The binder covers a surface of mixed character on a DUF3006 domain-containing protein from unclassified Halobacteriales. Strands and a short helix supply a hydrophobic patch bordered by arginines, while a second helix and the C-terminal tail add an acidic flank.

The target sequence is: MVQCWLVERDYGSRNLITLVYATPDGEREHRKEIPVTAIRNGAVTVTAAKAIDETDLTAAADPDRYRQEIERLRDEHEPDDTL

The binder is an antibody Fv, which starts as: VH: EVQLVESGGGLVKPGGSLKLSCAASGFTVSDYNMSWVRQTPEKRLEWVAMIFANSGRTYYPDSVKGRFTISRDNAKNTLYLQMSSLRSEDTAMYYCAREFFFIDFDYWGQGTLVTVSS VL: DIQMTQSPASQSASLGESVTITCLASQTIGKDLAWYQQKPGKSPQLLIYAASNLADGVPSRFSGSGSGTKFSFKISSLQAEDFVSYYCQQFYRLPLTFGGGTKLEIK

Structure prediction before any mutation:
């Protein structure tokens, strides 16, 4: 289990959002698509960070940008902050 | 149905204090990040406080830090803004707003007017 | 802090025309920008989130675009109820900041 930070939110369609969590060094990611309405109505809670099994991680798409984003997030948020 | 209703605004002299309330219905206030946003007589919008859903951590811009305190009473499902050391530039309509996912404020109350004048 | 520069501050237009409002961010905010409509005597209402996504119930004549530092908001085929005020807001970094607003007036 590795603590990963929410480095990207991308709206691929009107109803879906892609969430990307990255490891602290920015080198690995977990990418998942969920319905936006599930977040809006409280069925899914999204936090600034979460623990992710290392076997679920893949190579990050943009390690340098993800490291910068993690520094921004850690400056403003505790890991359990609801976003 | 989500509703936010502010109250507690009024006329106050500079240096005075005032406590605003925001009664929430249709959702549990502690489940969402909540904010106060004010609108000046010149119609500028200014964010002035946030309280985080789970942690209850608070954040303020420099313009009000140390003078304003956001809080909530989960038993009453109510958000508060305690204002002190009020200045004429604090004159504004004060809205409470429900934040979503650091993307938008999806629900706003109707506002309560605060006038700071000698 | 991130400054949001919204232009124009006011705009006159006729029914059926199209208008474009611009917001410039002082640093990149990705797509973390919302647009609000405010009718006189009412609180702001969300129109567009994440730069380009219409909120539920918002007519398709409203649209938004942009990323990074430059963002545009367009109303096509203006209707009488559209002659009100509009604001952009960034949600990228605290403190949260708004554009100065645009008042749309009927010609």
């Amino acid at each position: 289990m590795v603590q990963c930070w929410l480095v990207e939110r991308d709206y691929g369609s009107r109803n879906l959002i892609t969430l990307v969590y990255a490891t602290p060094d920015g080198e690995r990611e977990h990418r998942k698509e969920i319905p936006v309405t599930a977040i809006r109505n409280g069925a899914v809670t999204v936090t600034a960070a979460k623990a992710i099994d290392e076997t679920d991680l893949t190579a990050a798409a943009d390690p340098d940008r993800y490291r910068q984003e993690i520094e921004r997030l850690r400056d403003e948020h505790e890991p359990d902050d609801t976003l | 149905e989500v509703q936010l209703v502010e109250s507690g605004g009024g006329l106050v002299k500079p240096g005075g204090s005032l406590k605003l309330s925001c009664a929430a219905s249709g959702f549990t206030v502690s489940d969402y990040n909540m904010s106060w946003v004010r609108q000046t007589p010149e119609k500028r919008l200014e964010w002035v406080a946030m309280i985080f859903a789970n942690s209850g951590r608070t954040y303020y811009p420099d313009s009000v830090k140390g003078r304003f305190t956001i809080s909530r009473d989960n038993a009453k499902n109510t958000l508060y803004l305690q204002m002190s050391s009020l200045r004429s530039e604090d004159t504004a309509m004060y809205y409470c707003a429900r934040e979503f996912f650091f993307i938008d404020f999806d629900y706003w109350g109707q506002g309560t007017l605060v006038t700071v004048s000698s | 802090d991130i400054q949001m520069t919204q232009s124009p501050a006011s705009q006159s237009a006729s029914l059926g025309e199209s208008v474009t409002i611009t917001c410039l961010a002082s640093q990149t905010i990705g797509k973390d920008l919302a647009w609000y409509q405010q009718k006189p005597g009412k609180s702001p209402q969300l129109l567009i989130y994440a730069a380009s996504n219409l909120a539920d119930g918002v007519p398709s004549r409203f649209s938004g675009s942009g990323s990074g530092t430059k963002f545009s908001f367009k109303i096509s085929s203006l209707q009488a109820e559209d002659f009100v005020s509009y604001y952009c807001q960034q949600f990228y970094r605290l403190p949260l900041t708004f554009g100065g607003g645009t008042k749309l007036e009927i010609k």

Binder residues are marked HC (heavy chain) or LC (light chain), and numbering is sequential along each chain. All structures and mutational effects here are computed, not measured. Each round is compared with the reference, the best design so far, initially the starting Fv.

Round 1, HC A53N + LC L54I, gives a large predicted loss. In the reference, HC A53 in CDR-H2 rests against target T82, while LC L54 in CDR-L2 makes no lasting contact. Asparagine may be too large or polar beside T82, but the mutant cannot be placed reliably on the target. The reference stands.

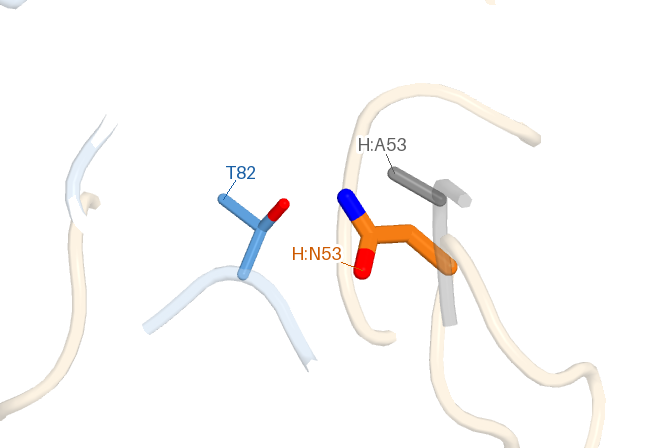
HC A53N beside target T82, with the old side chain gray, the new one orange and target residues blue. Each close-up shows one of several predicted models, with close polar atoms joined by dashes; the text goes by what most predictions agree on, which may be fewer bonds.

Round 2, HC F52Y, is expected to reduce affinity sharply. The CDR-H2 phenylalanine lies against target H77 and D81. An added hydroxyl needs space and a polar partner, and may lack either here, although the modelled complex is too uncertain to tell. The mutation is dropped.

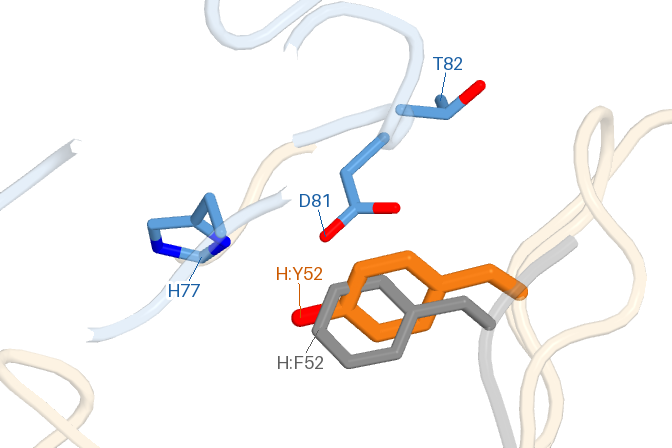
HC F52Y with target H77, D81 and T82.

In round 3, HC F100Y, computed binding goes down steeply. This CDR-H3 ring contacts target V36, I39 and R40 on the short helix. No dependable arrangement emerges for tyrosine, whose hydroxyl plausibly fits poorly against such a largely aliphatic surface. Phenylalanine stays.

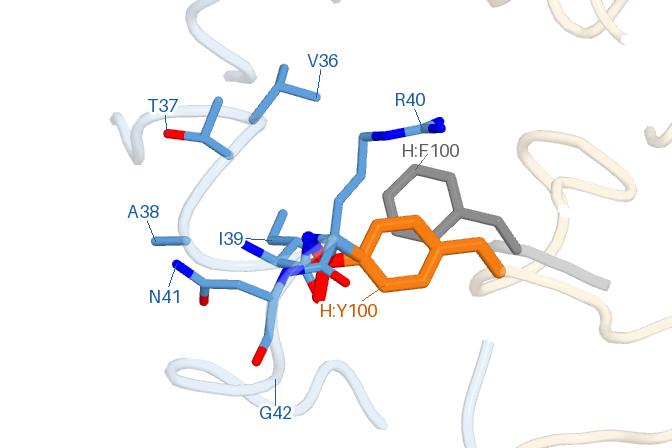
HC F100Y beside target residues V36 through G42.

With LC L54Y in round 4, predicted binding is essentially unchanged, and the reference stays. Neither side chain engages the target consistently. This tolerance points toward HC A53N as the trouble in round 1, though isoleucine was not tested alone.

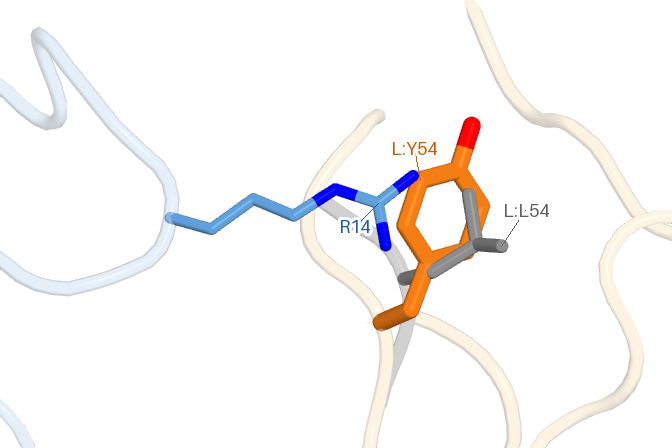
LC L54Y with target R14.

Round 5 combines HC N54R + LC R93N, and the predicted effect is strongly negative. HC N54 had hydrogen-bonded to the target D80 backbone, and LC R93 in CDR-L3 had formed salt bridges with target D75 and E76. The mutant has no well-defined binding mode. Losing either a short hydrogen-bonding group or a complementary charge could be responsible, and neither mutation is kept.

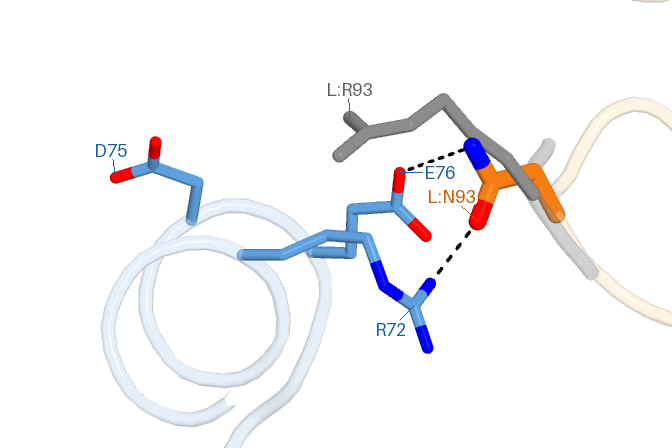
LC R93N with target R72, D75 and E76.

Round 6, HC F101W, brings a large predicted loss and is set aside. This CDR-H3 phenylalanine sits among target L6, R9, I17, L19, I39, V46 and L83, with its backbone hydrogen-bonded to R9. Such an enclosed pocket may lack room for an indole, though the model gives no trustworthy view of it.

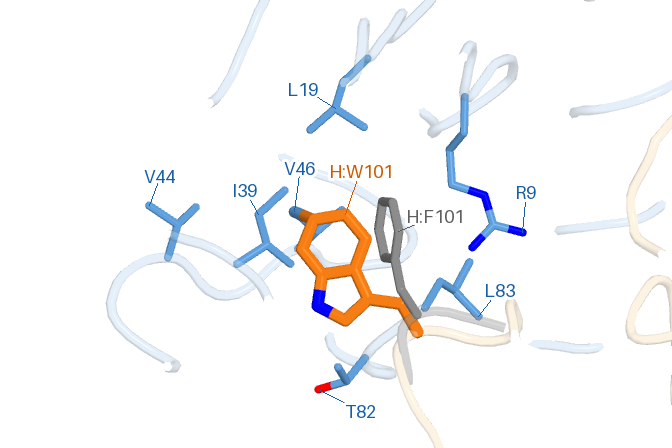
HC F101W among target R9, L19, I39, V44, V46, T82 and L83.

For HC D104E, round 7, predicted binding is greatly reduced. The CDR-H3 aspartate forms a salt bridge with target R40. Glutamate preserves the charge, so its extra length or an effect on loop shape may matter, but its placement is unresolved. Aspartate remains.

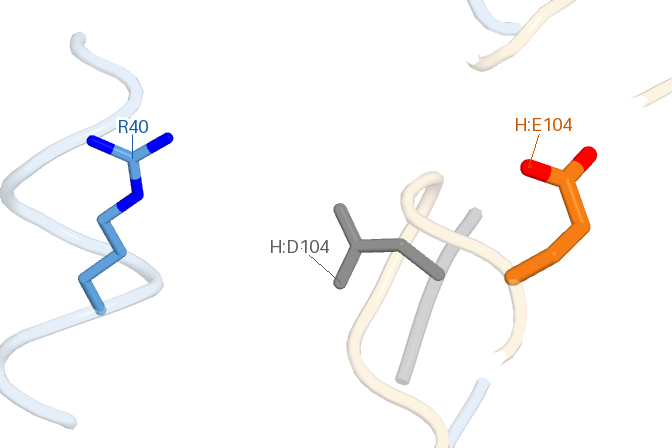
HC D104E with target R40.

Round 8, HC F102E + LC A50N, is expected to reduce affinity severely. HC F102 lay against target H77 and L83, with a backbone hydrogen bond to R9, and LC A50 touched target Y11. Both mutations put polar groups at nonpolar contacts, probably at a desolvation cost. No credible complex results, and both are discarded.

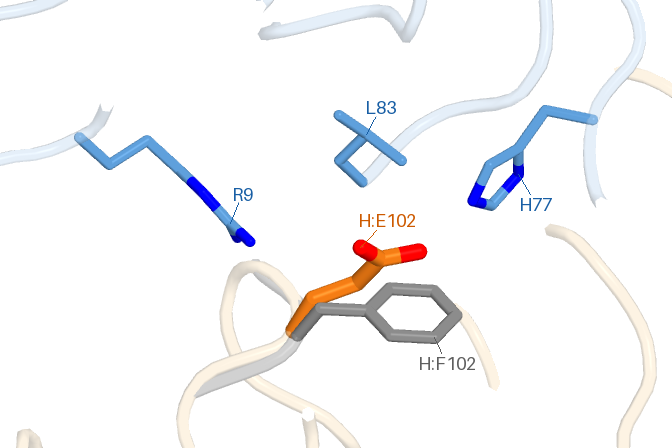
HC F102E with target R9, H77 and L83.

In round 9, HC N54L + HC D106P, computed binding again falls steeply. Leucine cannot reproduce the asparagine's hydrogen bond to the target D80 backbone. Proline cannot replace the aspartate's salt bridge to target R40, and it also constrains the base of CDR-H3. With the docking uncertain, the causes cannot be separated, and the starting Fv remains the reference.

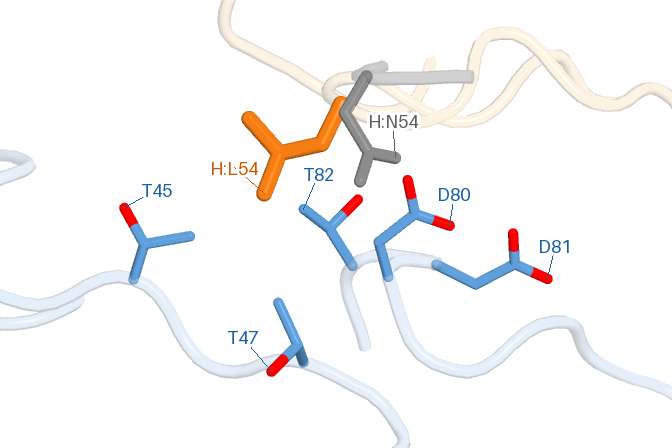
HC N54L with target T45, T47, D80, D81 and T82.

Round 10, HC F52Y + HC F100V, yields a predicted gain. HC Y52 hydrogen-bonds to target H77 and lies against D81, T82 and L83. The smaller HC V100 gives up target V36 but retains I39 and R40. Nearby, HC F101 trades target L6, R9 and I17 for T82, while HC N33 gains a hydrogen bond to target T82 and LC Y49 one to target N15.

Since HC F52Y alone was strongly disfavored, the valine may let the binder settle into a position that suits the hydroxyl. Valine was not tested alone, and the pair becomes the reference.

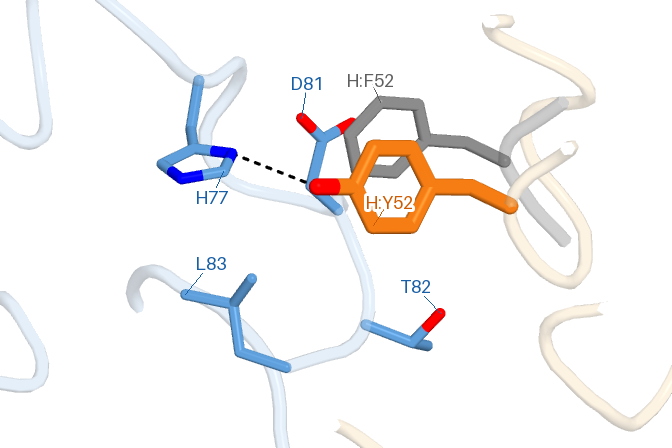
HC F52Y with target H77, D81, T82 and L83.

For round 11, HC E99K + LC G30Y, the predicted effect is positive. LC Y30 in CDR-L1 reaches target R65, offering a flat ring to the arginine where glycine made no contact. HC 99 has no persistent target partner as either residue, though lysine might suit the target's overall acidity. HC F101 recovers target L6 and R9, while the new HC N33 bond and the HC F102 backbone bond to R9 disappear. Both mutations carry forward, their separate contributions unknown.

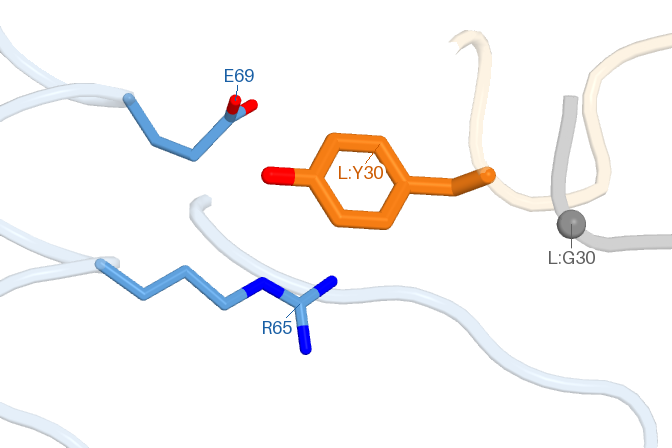
LC G30Y with target R65 and E69.

Round 12, LC L96P, is expected to enhance affinity and gives the new reference. Neither residue at this CDR-L3 position holds a target contact, and a salt bridge from LC D56 to target R40 is lost, so the contacts do not explain the result. Proline may stiffen the loop in a useful shape.

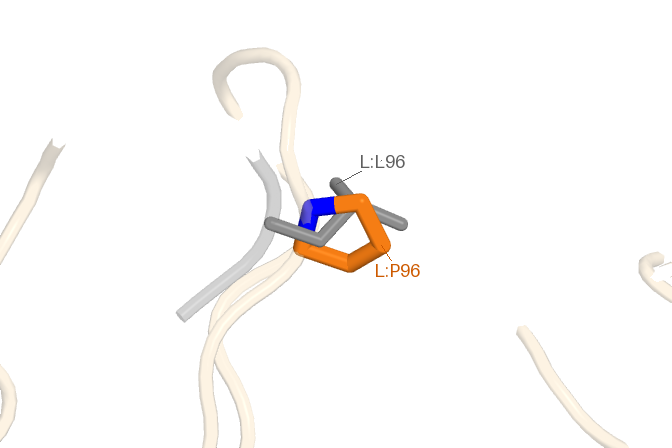
LC L96P, with no target residue close enough to be drawn.

Round 13 applies HC F101W to this newer reference, and predicted binding is reduced. The indole occupies the pocket, adding target I17 but losing I39. HC F102 shifts from target R9 and D10 toward V36 and I39, and HC V100 loses I39. The larger ring seems to displace its neighbors, consistent with round 6, so phenylalanine stays.

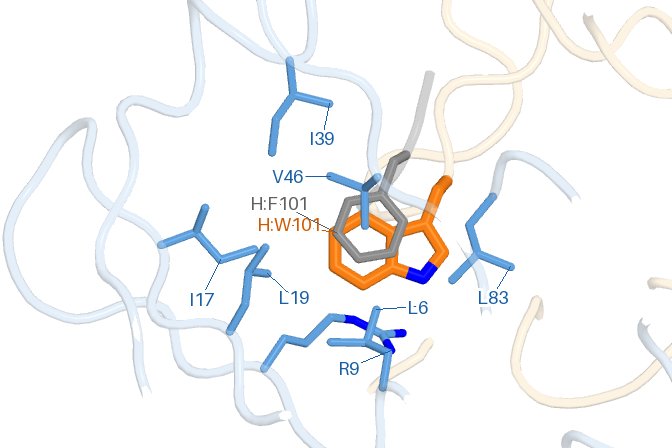
HC F101W among target L6, R9, I17, L19, I39, V46 and L83.

Round 14, HC N33D + LC F91E, produces a predicted loss and is not adopted. Asparagine at this CDR-H1 position bonded to the target T82 backbone, and aspartate still hydrogen-bonds to T82. LC E91, like the phenylalanine, only grazes target R9. The LC D56 bridge to target R40 returns, but HC I103 leaves that arginine. Adding carboxylates without charged partners to face an acidic target may be the cost.

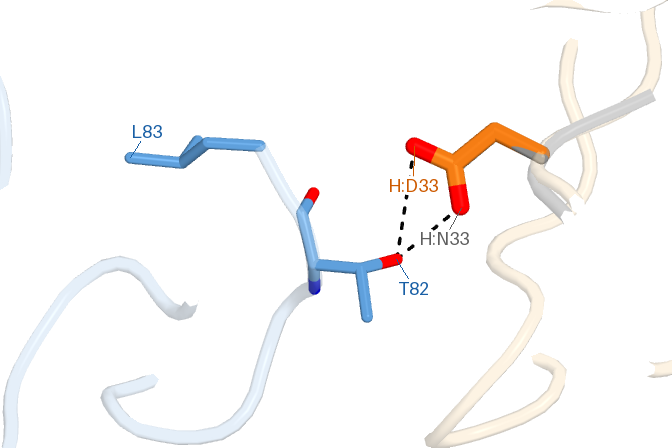
HC N33D with target T82 and L83.

HC S55T, in round 15, leaves computed binding about level. Serine had no regular partner, whereas threonine touches target D80 and D81 and hydrogen-bonds to D81. These CDR-H2 contacts may merely replace interactions with water, and the reference is retained.

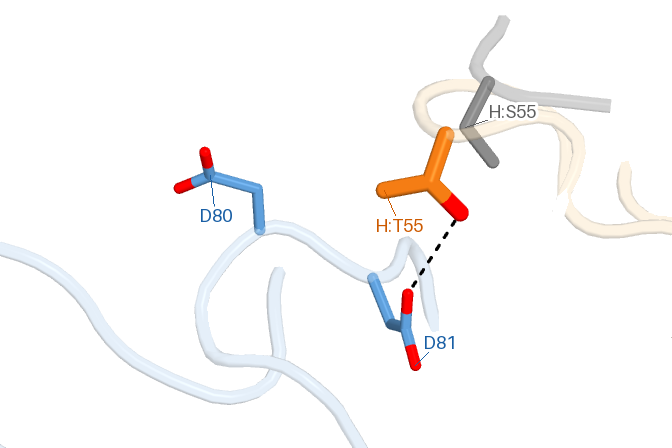
HC S55T with target D80 and D81.

With HC N33F + LC R93W in round 16, the predicted loss is large. Phenylalanine forfeits the hydrogen bond to the target T82 backbone and hardly reaches that residue. Tryptophan keeps contact with target R72 and removes a like-charge pairing there, but sacrifices the salt bridge to E76. Aromatic bulk appears a poor substitute for these polar links, and the pair is rejected.

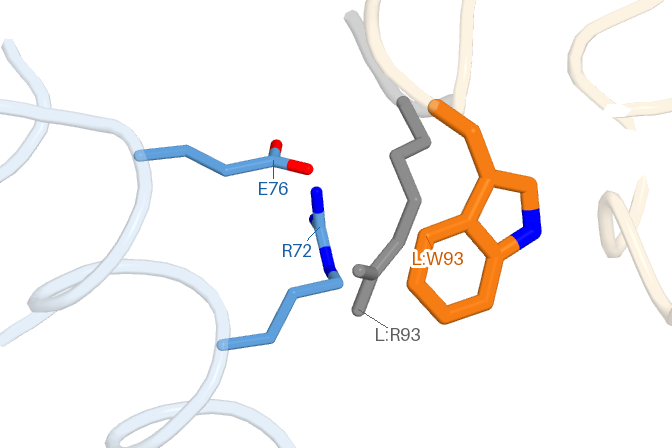
LC R93W with target R72 and E76.

Round 17, HC R57W + HC D106Q, has a strongly negative predicted effect. HC W57 in CDR-H2 still lies against target E78, but the arginine's salt bridge to D81 is gone. Neutral HC Q106 only brushes target R40, its former charged partner. HC V100 and HC I103 also lose contacts with the short helix. The missing ion pairs are a likely cause, and the reference holds.

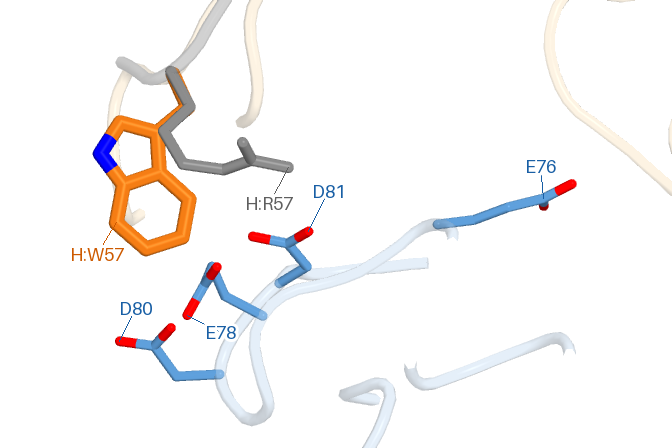
HC R57W with target E76, E78, D80 and D81.

In round 18, HC N33Y + LC Y92W, computed binding goes far down. HC N33 had bonded to the target T82 backbone, while LC Y92 in CDR-L3 both lay against and hydrogen-bonded to target E69 and R72. Both replacements are bulkier and alter the hydrogen-bonding groups, which may spoil the fit, but no reliable complex shows how. Neither is kept.

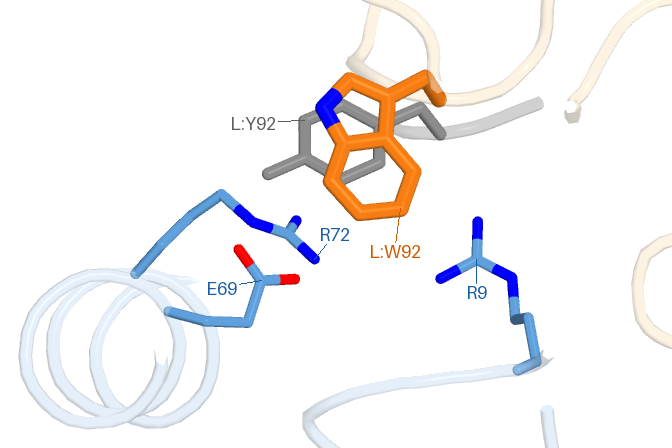
LC Y92W with target R9, E69 and R72.

The best design is therefore that of round 12, carrying HC F52Y + HC E99K + HC F100V + LC G30Y + LC L96P. Its predicted binding is greatly improved over the start, and its interface is modelled with moderate confidence.

Its sequence is: VH: EVQLVESGGGLVKPGGSLKLSCAASGFTVSDYNMSWVRQTPEKRLEWVAMIYANSGRTYYPDSVKGRFTISRDNAKNTLYLQMSSLRSEDTAMYYCARKVFFIDFDYWGQGTLVTVSS VL: DIQMTQSPASQSASLGESVTITCLASQTIYKDLAWYQQKPGKSPQLLIYAASNLADGVPSRFSGSGSGTKFSFKISSLQAEDFVSYYCQQFYRLPPTFGGGTKLEIK

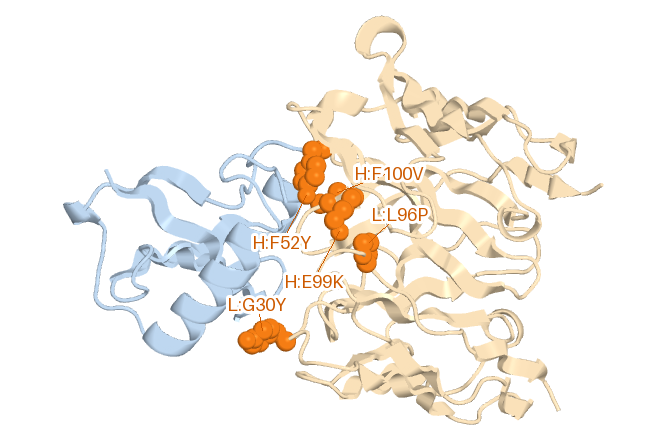
The final complex, with the target pale blue, the binder pale orange and the side chains that differ from the start as orange spheres.

For this target, the predictions favor a hydrophobic CDR-H3 core of measured size. Phenylalanine at HC 101 fills the pocket formed by target L6, R9, L19, I39, V46 and L83, with HC F102 alongside on the strands. Compact HC V100 against target I39 is favored together with HC Y52, which bonds to target H77.

Around that core, the favored designs keep complementary charges: HC D106 and LC D32 for target R40 and R9, and HC R57 and LC R93 for target D81 and E76. They also keep HC N33 bonding to the target T82 backbone, small HC A53 beside it, and aspartate at HC 104. Tyrosines at LC 30 and LC 92 meet the helix bearing target R65, E69 and R72, and proline at LC 96 seems to help indirectly. The predictions argue against enlarging the core aromatics, adding unpaired acidic groups, and trading salt bridges or hydrogen bonds for bulk.